The target is the putative glyoxalase superfamily protein PhnB from Actinocorallia, or possibly one domain of it: MSKPSIYPVVPYRDVAGAIAFLCEALGFAPHLVVKDPAGRVQHAELALDDGAGGLVMPIESADPAPMWLIVRVADLDGHHARAVAAGARVLHEPRATGYGGRDYTVVDPAGHHWTVSTYDPYAPVS

The starting binder is a nanobody of 122 residues: QVQLVESGGGLVQAGGSLRLSCAASGRSLSEYTVGWFRQAPGKERDIVAAIVISSGTTYYADSVKGRFTISRDNAKNTVYLQMNSLKPEDTAVYYCNAVPSSSLSGRGDASWGQGTQVTVSS

Backbone model:
Amino acid sequence: MSKPSIYPVVPYRDVAGAIAFLCEALGFAPHLVVKDPAGRVQHAELALDDGAGGLVMPIESADPAPMWLIVRVADLDGHHARAVAAGARVLHEPRATGYGGRDYTVVDPAGHHWTVSTYDPYAPVS
Amino acid sequence: QVQLVESGGGLVQAGGSLRLSCAASGRSLSEYTVGWFRQAPGKERDIVAAIVISSGTTYYADSVKGRFTISRDNAKNTVYLQMNSLKPEDTAVYYCNAVPSSSLSGRGDASWGQGTQVTVSS
């Protein structure tokens, strides 16, 4: 399995809170989290679920610029139920897209947009 | 405002079963998503299961899939968590919450219950 060529670095004022939110609400799991002795996060890598190789890297930033990311999941409706239960701000319910698949979008506490999708850009066009 | 009361916790032997209840008052849960969460001592709170009340769509954490079942009884305004094949690692305080399911009105405040202790002895 080839490794990804792109690893998003996502800025947050509160990296520890962001990791907690991303894991609880959006189903990320820590791949690597390095903390100093005081417990402050120095480095973080979060993956969705399966070892497909994609990672996001939350970092501390005093002035985080908003980002818009798309992540792919197999169980969109279950993912959505989890996100709502964890208090995520959902901009729209799961819906079919005009180009295949279904998606919904969450705004995280830092203002980043996460579109959660079943769309596979590498799938054959039928 | 919806108010939530959990019940059904207790001490149980490994391999046993418990059913937790999350009874709501003040408002109908019909437009809510209800989640069950748990927190063991010294650990962060984890989502266990969730249900979208209007559609019946469910979510289960991998650690409980096949053992736990979330369900609803709309007439009683209550959500249940049936916990089977319990293991010592399921020991935690269990909380339910209710979050408005509307996506177009933005995030509503979650309502949380007080928690109920589940202890699974080996």
């Amino acid at each position: 399995m080839s490794k990804p060529s792109i690893y998003p670095v996502v800025p947050y004022r509160d990296v520890a809170g962001a990791i907690a939110f991303l894991c609880e609400a959006l189903g990320f799991a820590p791949h690597l989290v390095v903390k100093d002795p005081a417990g402050r996060v120095q480095h973080a890598e979060l993956a969705l679920d399966d070892g497909a190789g994609g990672l996001v890297m939350p970092i501390e930033s005093a002035d985080p610029a908003p980002m818009w990311l798309i992540v792919r999941v197999a169980d969109l409706d279950g993912h959505h139920a989890r996100a709502v239960a964890a208090g995520a701000r959902v901009l729209h319910e799961p819906r079919a897209t005009g180009y295949g698949g279904r998606d919904y979008t969450v705004v995280d506490p830092a203002g980043h947009h996460w579109t959660v999708s079943t769309y596979d850009p590498y799938a054959p066009v039928s | 405002q919806v108010q939530l009361v959990e019940s059904g916790g207790g001490l149980v032997q490994a391999g046993g079963s418990l059913r937790l209840s999350c009874a709501a008052s003040g408002r109908s849960l019909s437009e809510y998503t209800v989640g069950w969460f748990r927190q063991a001592p010294g650990k962060e709170r984890d989502i266990v299961a969730a249900i979208v009340i209007s559609s019946g769509t469910t979510y289960y954490a991998d650690s409980v899939k096949g053992r736990f079942t979330i369900s609803r009884d709309n007439a009683k305004n209550t959500v249940y968590l049936q916990m089977n094949s319990l293991k010592p690692e399921d020991t935690a305080v269990y909380y339910c919450n209710a979050v408005p399911s509307s996506s177009l009105s933005g995030r509503g405040d979650a309502s949380w219950g007080q928690g109920t202790q589940v202890t699974v002895s080996s």

The site is largely helical, taking in target E24 and the stretch from D77 to A86, with loop residues such as G87, V90 and E93 alongside. The nanobody meets it with all three CDRs and part of its framework. Numbering runs sequentially along each chain, with no antibody scheme.

All structures and binding changes here are computed, not measured. Each variant carries one mutation in the binder and is compared with the reference, the best design so far.

## Variant 1: G35K

G35, in CDR1, only grazes target A85. What happens when it becomes a long, charged lysine?

Result: Predicted affinity is much lower. No reliable pose emerges, perhaps because lysine finds too little room against the helix.

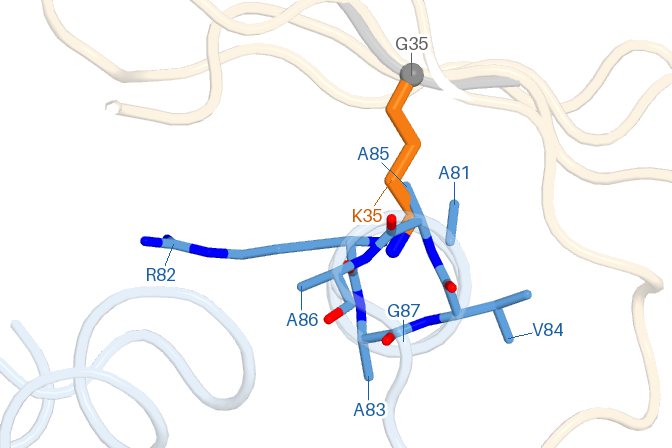
G35K on the reference pose near target A81 to G87, with the old side chain gray, the new one orange and target residues blue. Only one of the repeated predictions is pictured each time, with dashes for its possible hydrogen bonds; only those that persist from model to model count as bonds in the text.

## Variant 2: S103W

S103, in CDR3, rests on target V90 and hydrogen-bonds to E93. How does tryptophan fare here?

Result: The variant falls far behind in the prediction. Its placement is uncertain, and the large ring may crowd the target loop.

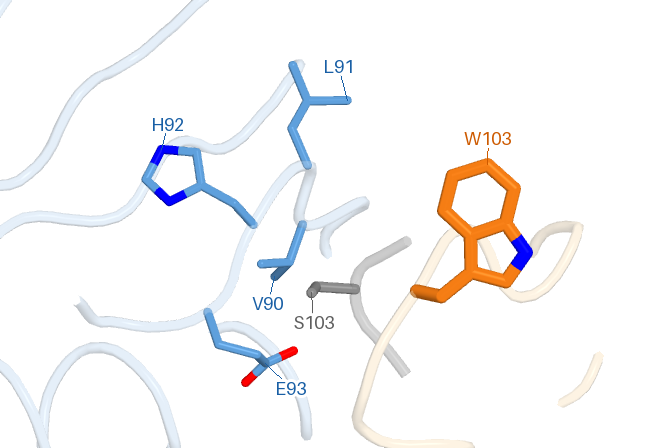
S103W beside target V90, L91, H92 and E93.

## Variant 3: L104D

L104, in CDR3, brushes target V90. What does trading its hydrocarbon for a negative charge do?

Result: Predicted affinity is higher, and L104D joins the reference. D104 has no lasting contact with the target, so contacts do not explain the gain. Aspartate may simply suit an exposed loop position better.

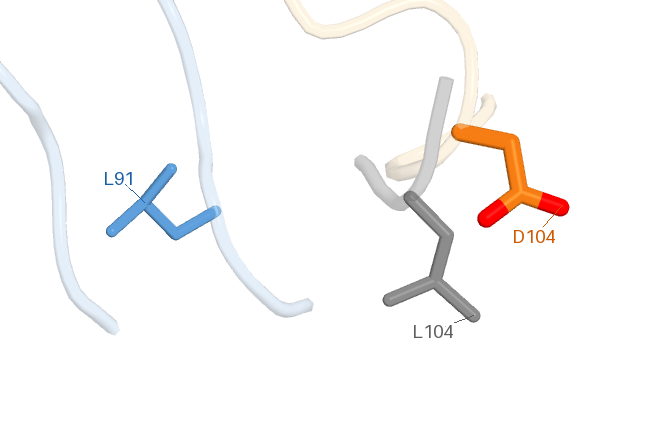
L104D with target L91.

## Variant 4: R107D

In the reference, R107 of CDR3 lightly touches target G87. Does reversing its charge matter?

Result: The prediction is about level, so R107 stays. Aspartate makes the same glancing contact, suggesting that charge counts for little here.

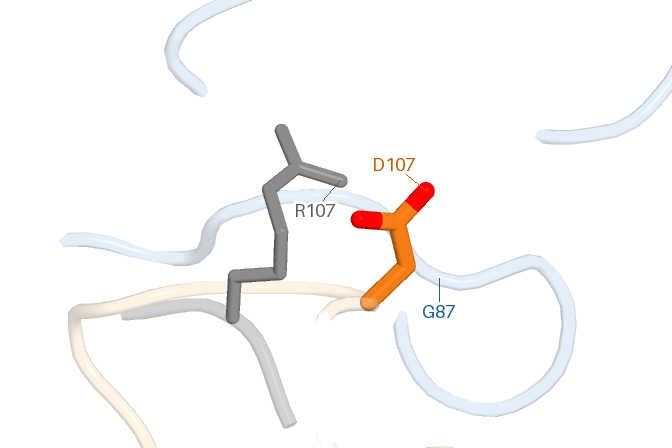
R107D near target G87, with the reference overlaid on the new pose.

## Variant 5: Y59R

Y59, in CDR2, lies against target G78 and R82 and hydrogen-bonds to R82. How does arginine compare?

Result: It underperforms badly in silico, with no dependable binding pose. Losing the ring's packing is a likely cause, and a positive charge beside target R82 could add repulsion.

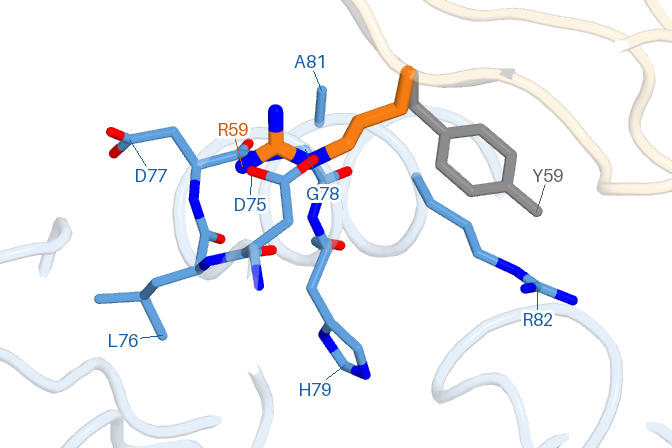
Y59R on the reference pose, with target residues including D77, G78 and R82.

## Variant 6: V99L

V99, in CDR3, packs against target V84 and A85. What does a slightly longer hydrophobic side chain do?

Result: This mutation is expected to hurt greatly. The complex cannot be placed with confidence, which suggests that shape matters here as well as hydrophobicity.

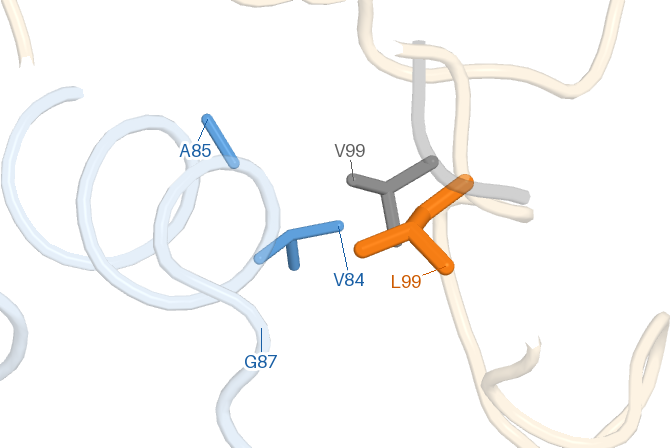
V99L with target V84, A85 and G87.

## Variant 7: G106W

G106, in CDR3, has no consistent target contact. What follows from putting tryptophan there?

Result: Predicted affinity drops sharply, even though W106 packs against target A20, F21, E24, A86 and P109. Those contacts do not explain the loss, but accommodating the ring may distort CDR3 or shift the binder.

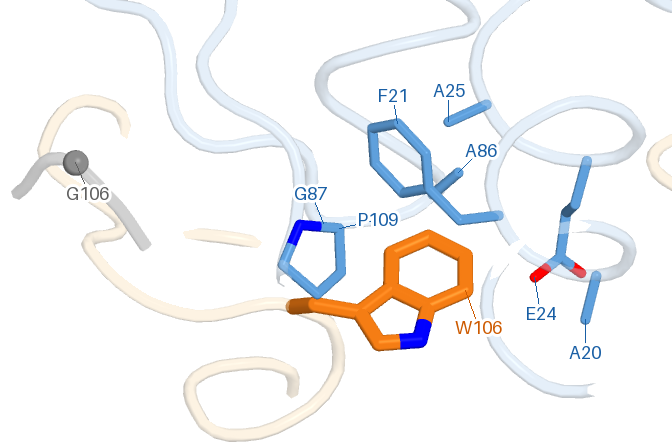
G106W near target A20, F21, E24, A86 and P109, with the reference overlaid on the new pose.

## Variant 8: T33W

T33, in CDR1, sits against target V84 and A85. How does a broad aromatic ring do in its place?

Result: The variant comes out far behind in the prediction and has no well-defined pose. Tryptophan probably needs more space than the helix leaves.

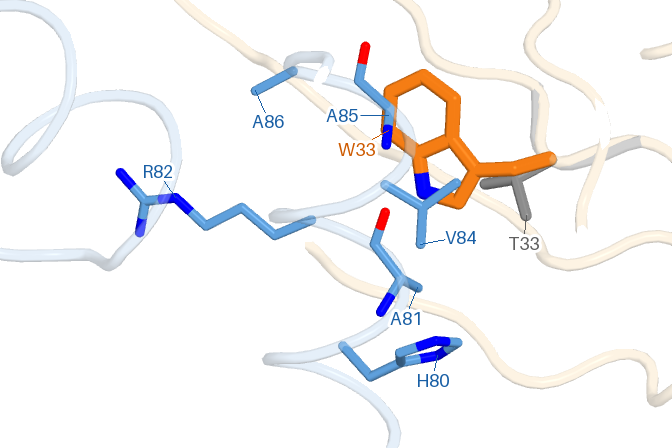
T33W on the reference pose, with target residues including A81, V84 and A85.

## Variant 9: S101W

S101, in CDR3, skims target V84 and E93. What does tryptophan make of this position?

Result: Predicted binding is far weaker, and the docking becomes uncertain. The gap beside serine may be too narrow for a ring.

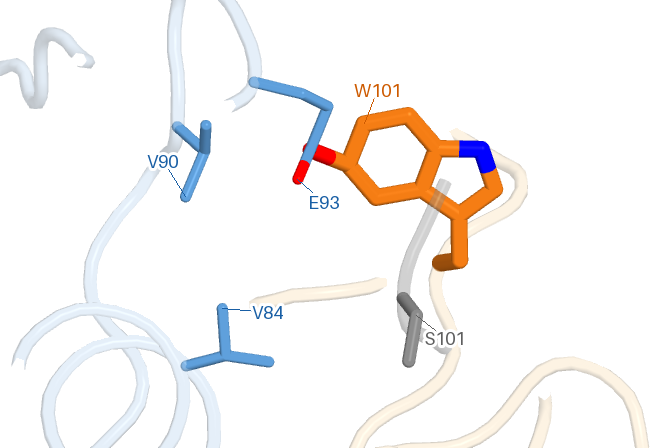
S101W with target V84, V90 and E93.

## Variant 10: Y59T

Y59 packs on target G78 and R82, with a hydrogen bond to the latter. What about threonine, which is shorter but also has a hydroxyl?

Result: Y59T is expected to hurt severely, and no convincing pose is found. Since neutral threonine and charged arginine both lose, tyrosine's ring and reach are probably what count.

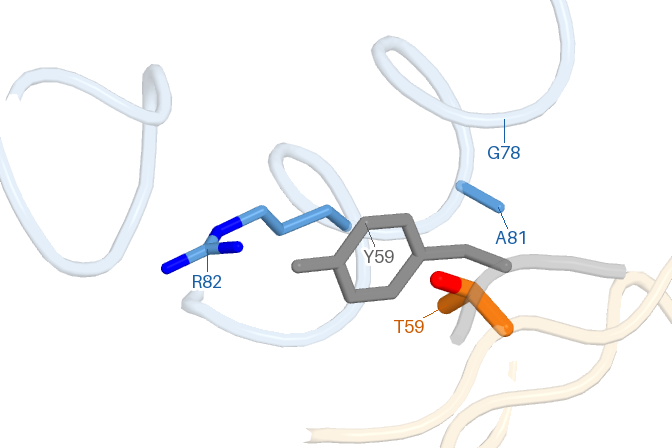
Y59T with target G78, A81 and R82.

## Variant 11: G106D

G106 makes no regular contact with the target. How does aspartate behave there?

Result: Predicted affinity is essentially unchanged, and glycine is kept. D106 also stays clear of the target, so the position appears to tolerate a small polar side chain.

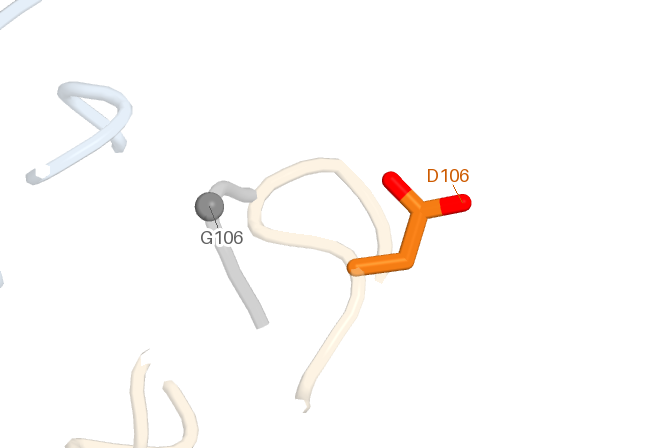
G106D, with the reference overlaid on the new pose and no target residue close enough to draw.

## Variant 12: G35D

G35 just reaches target A85. What does a short, acidic side chain do here?

Result: The variant underperforms by a wide margin in silico, without a trustworthy pose. Both charges have now lost, which points to crowding or the cost of burying a charge.

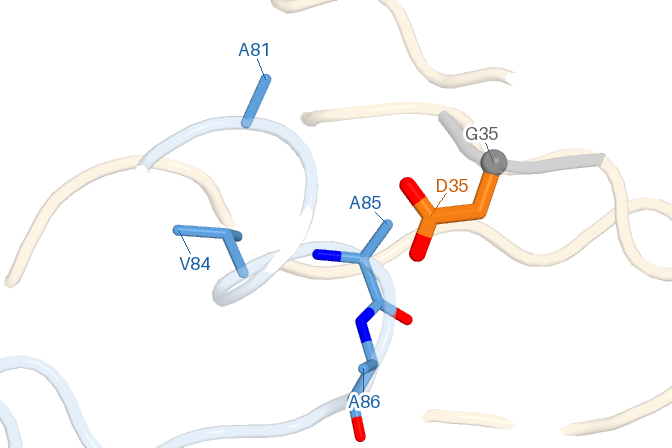
G35D on the reference pose, with target A81, V84, A85 and A86.

## Variant 13: G35W

Again the site is G35, with its faint contact to target A85. How does uncharged tryptophan fare?

Result: Predicted affinity is far lower, and the pose is unresolved. Lack of room is the simplest inference that covers lysine, aspartate and tryptophan alike.

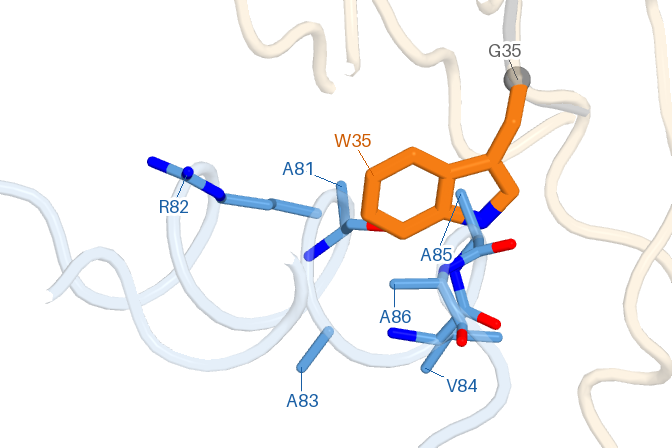
G35W on the reference pose, with target A81 to A86.

## Variant 14: G106I

G106 has no steady partner on the target. What is the effect of branched, hydrophobic isoleucine?

Result: It comes out behind in the prediction, though by less than tryptophan. I106 forms no stable target contact. With aspartate tolerated, this loop position seems to disfavor hydrophobic bulk.

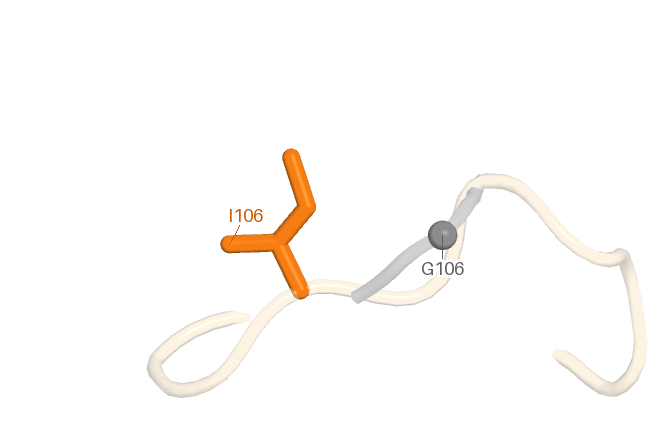
G106I, with the reference overlaid on the new pose and no target residue near enough to show.

## Variant 15: S103A

In the current reference, S103 makes a backbone hydrogen bond to target E93. What happens when its hydroxyl is removed?

Result: The two designs perform about equally in silico, so serine remains. A103 lightly contacts target V90 and L91. Set beside S103W, this suggests that small size matters more than the hydroxyl.

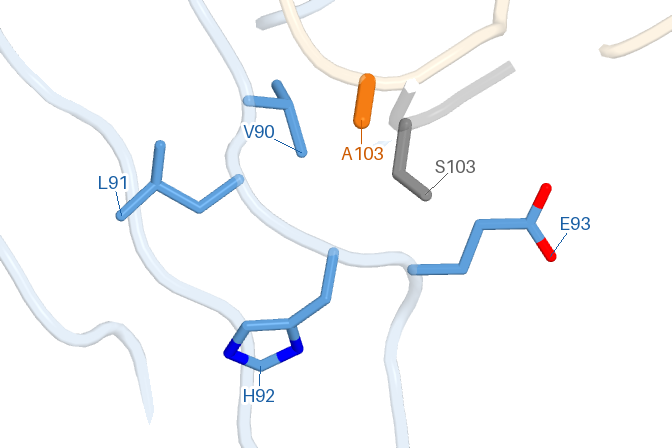
S103A beside target V90, L91, H92 and E93.

## Variant 16: V99Y

V99 nestles against target V84 and A85. How does tyrosine compare?

Result: The prediction puts it far behind, with no credible pose. As with leucine, the side chain probably overfills a space that fits valine.

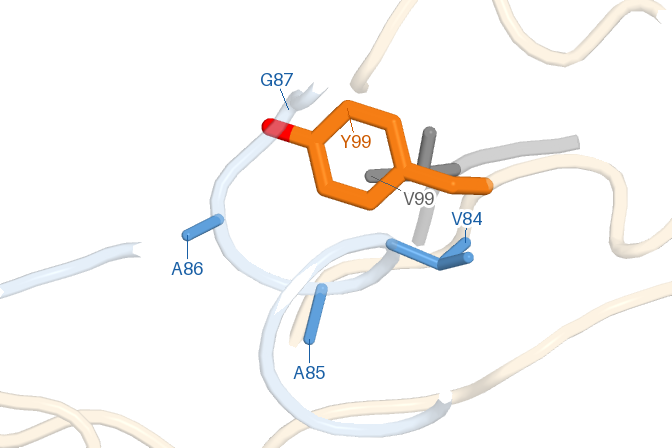
V99Y with target V84 to G87.

## Variant 17: N97H

N97, in CDR3, hydrogen-bonds to the backbone of target A85. What does histidine do in its place?

Result: N97H outperforms the reference in silico and is carried forward. H97 keeps the bond to the A85 backbone, and binder V99 now also packs on target G87. Histidine may hold the same anchor while seating CDR3 more closely.

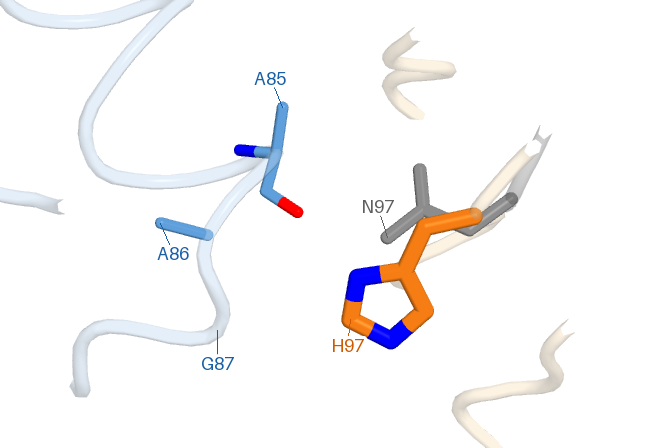
N97H with target A85, A86 and G87.

## The resulting design

The best design carries L104D and N97H. Its predicted affinity is much higher than the starting nanobody's, and its modelled interface is moderately confident.

Its sequence is: QVQLVESGGGLVQAGGSLRLSCAASGRSLSEYTVGWFRQAPGKERDIVAAIVISSGTTYYADSVKGRFTISRDNAKNTVYLQMNSLKPEDTAVYYCHAVPSSSDSGRGDASWGQGTQVTVSS

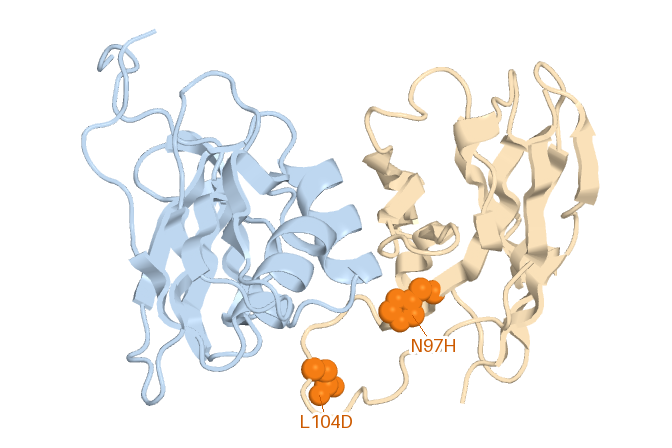
The whole final complex, with the target pale blue, the binder pale orange and the side chains that differ from the start as orange spheres.

## What this target wants

The predictions favor a close fit against the helix bearing target A81, V84 and A85, whose small side chains offer no obvious pocket. On the binder, that means glycine at 35 and compact, branched residues at 33 and 99. Position 97 hydrogen-bonds to the target A85 backbone, with histidine preferred to asparagine. Position 59 favors tyrosine, packed on target G78 and R82.

Binder F37, I47, A50, V52 and T57 supply further packing. In the final model, binder R45 forms a salt bridge with target E24, while binder D62 lies near the like-charged target D49. None of these positions was varied, so their importance is untested.

Further along CDR3, the predictions favor small residues at 101 and 103 and aspartate over leucine at 104, and they tolerate aspartate at 106 and 107. They argue against replacing Y59, enlarging 33, 35 or 99, and adding hydrophobic bulk at 101, 103 or 106, even where it creates new contacts.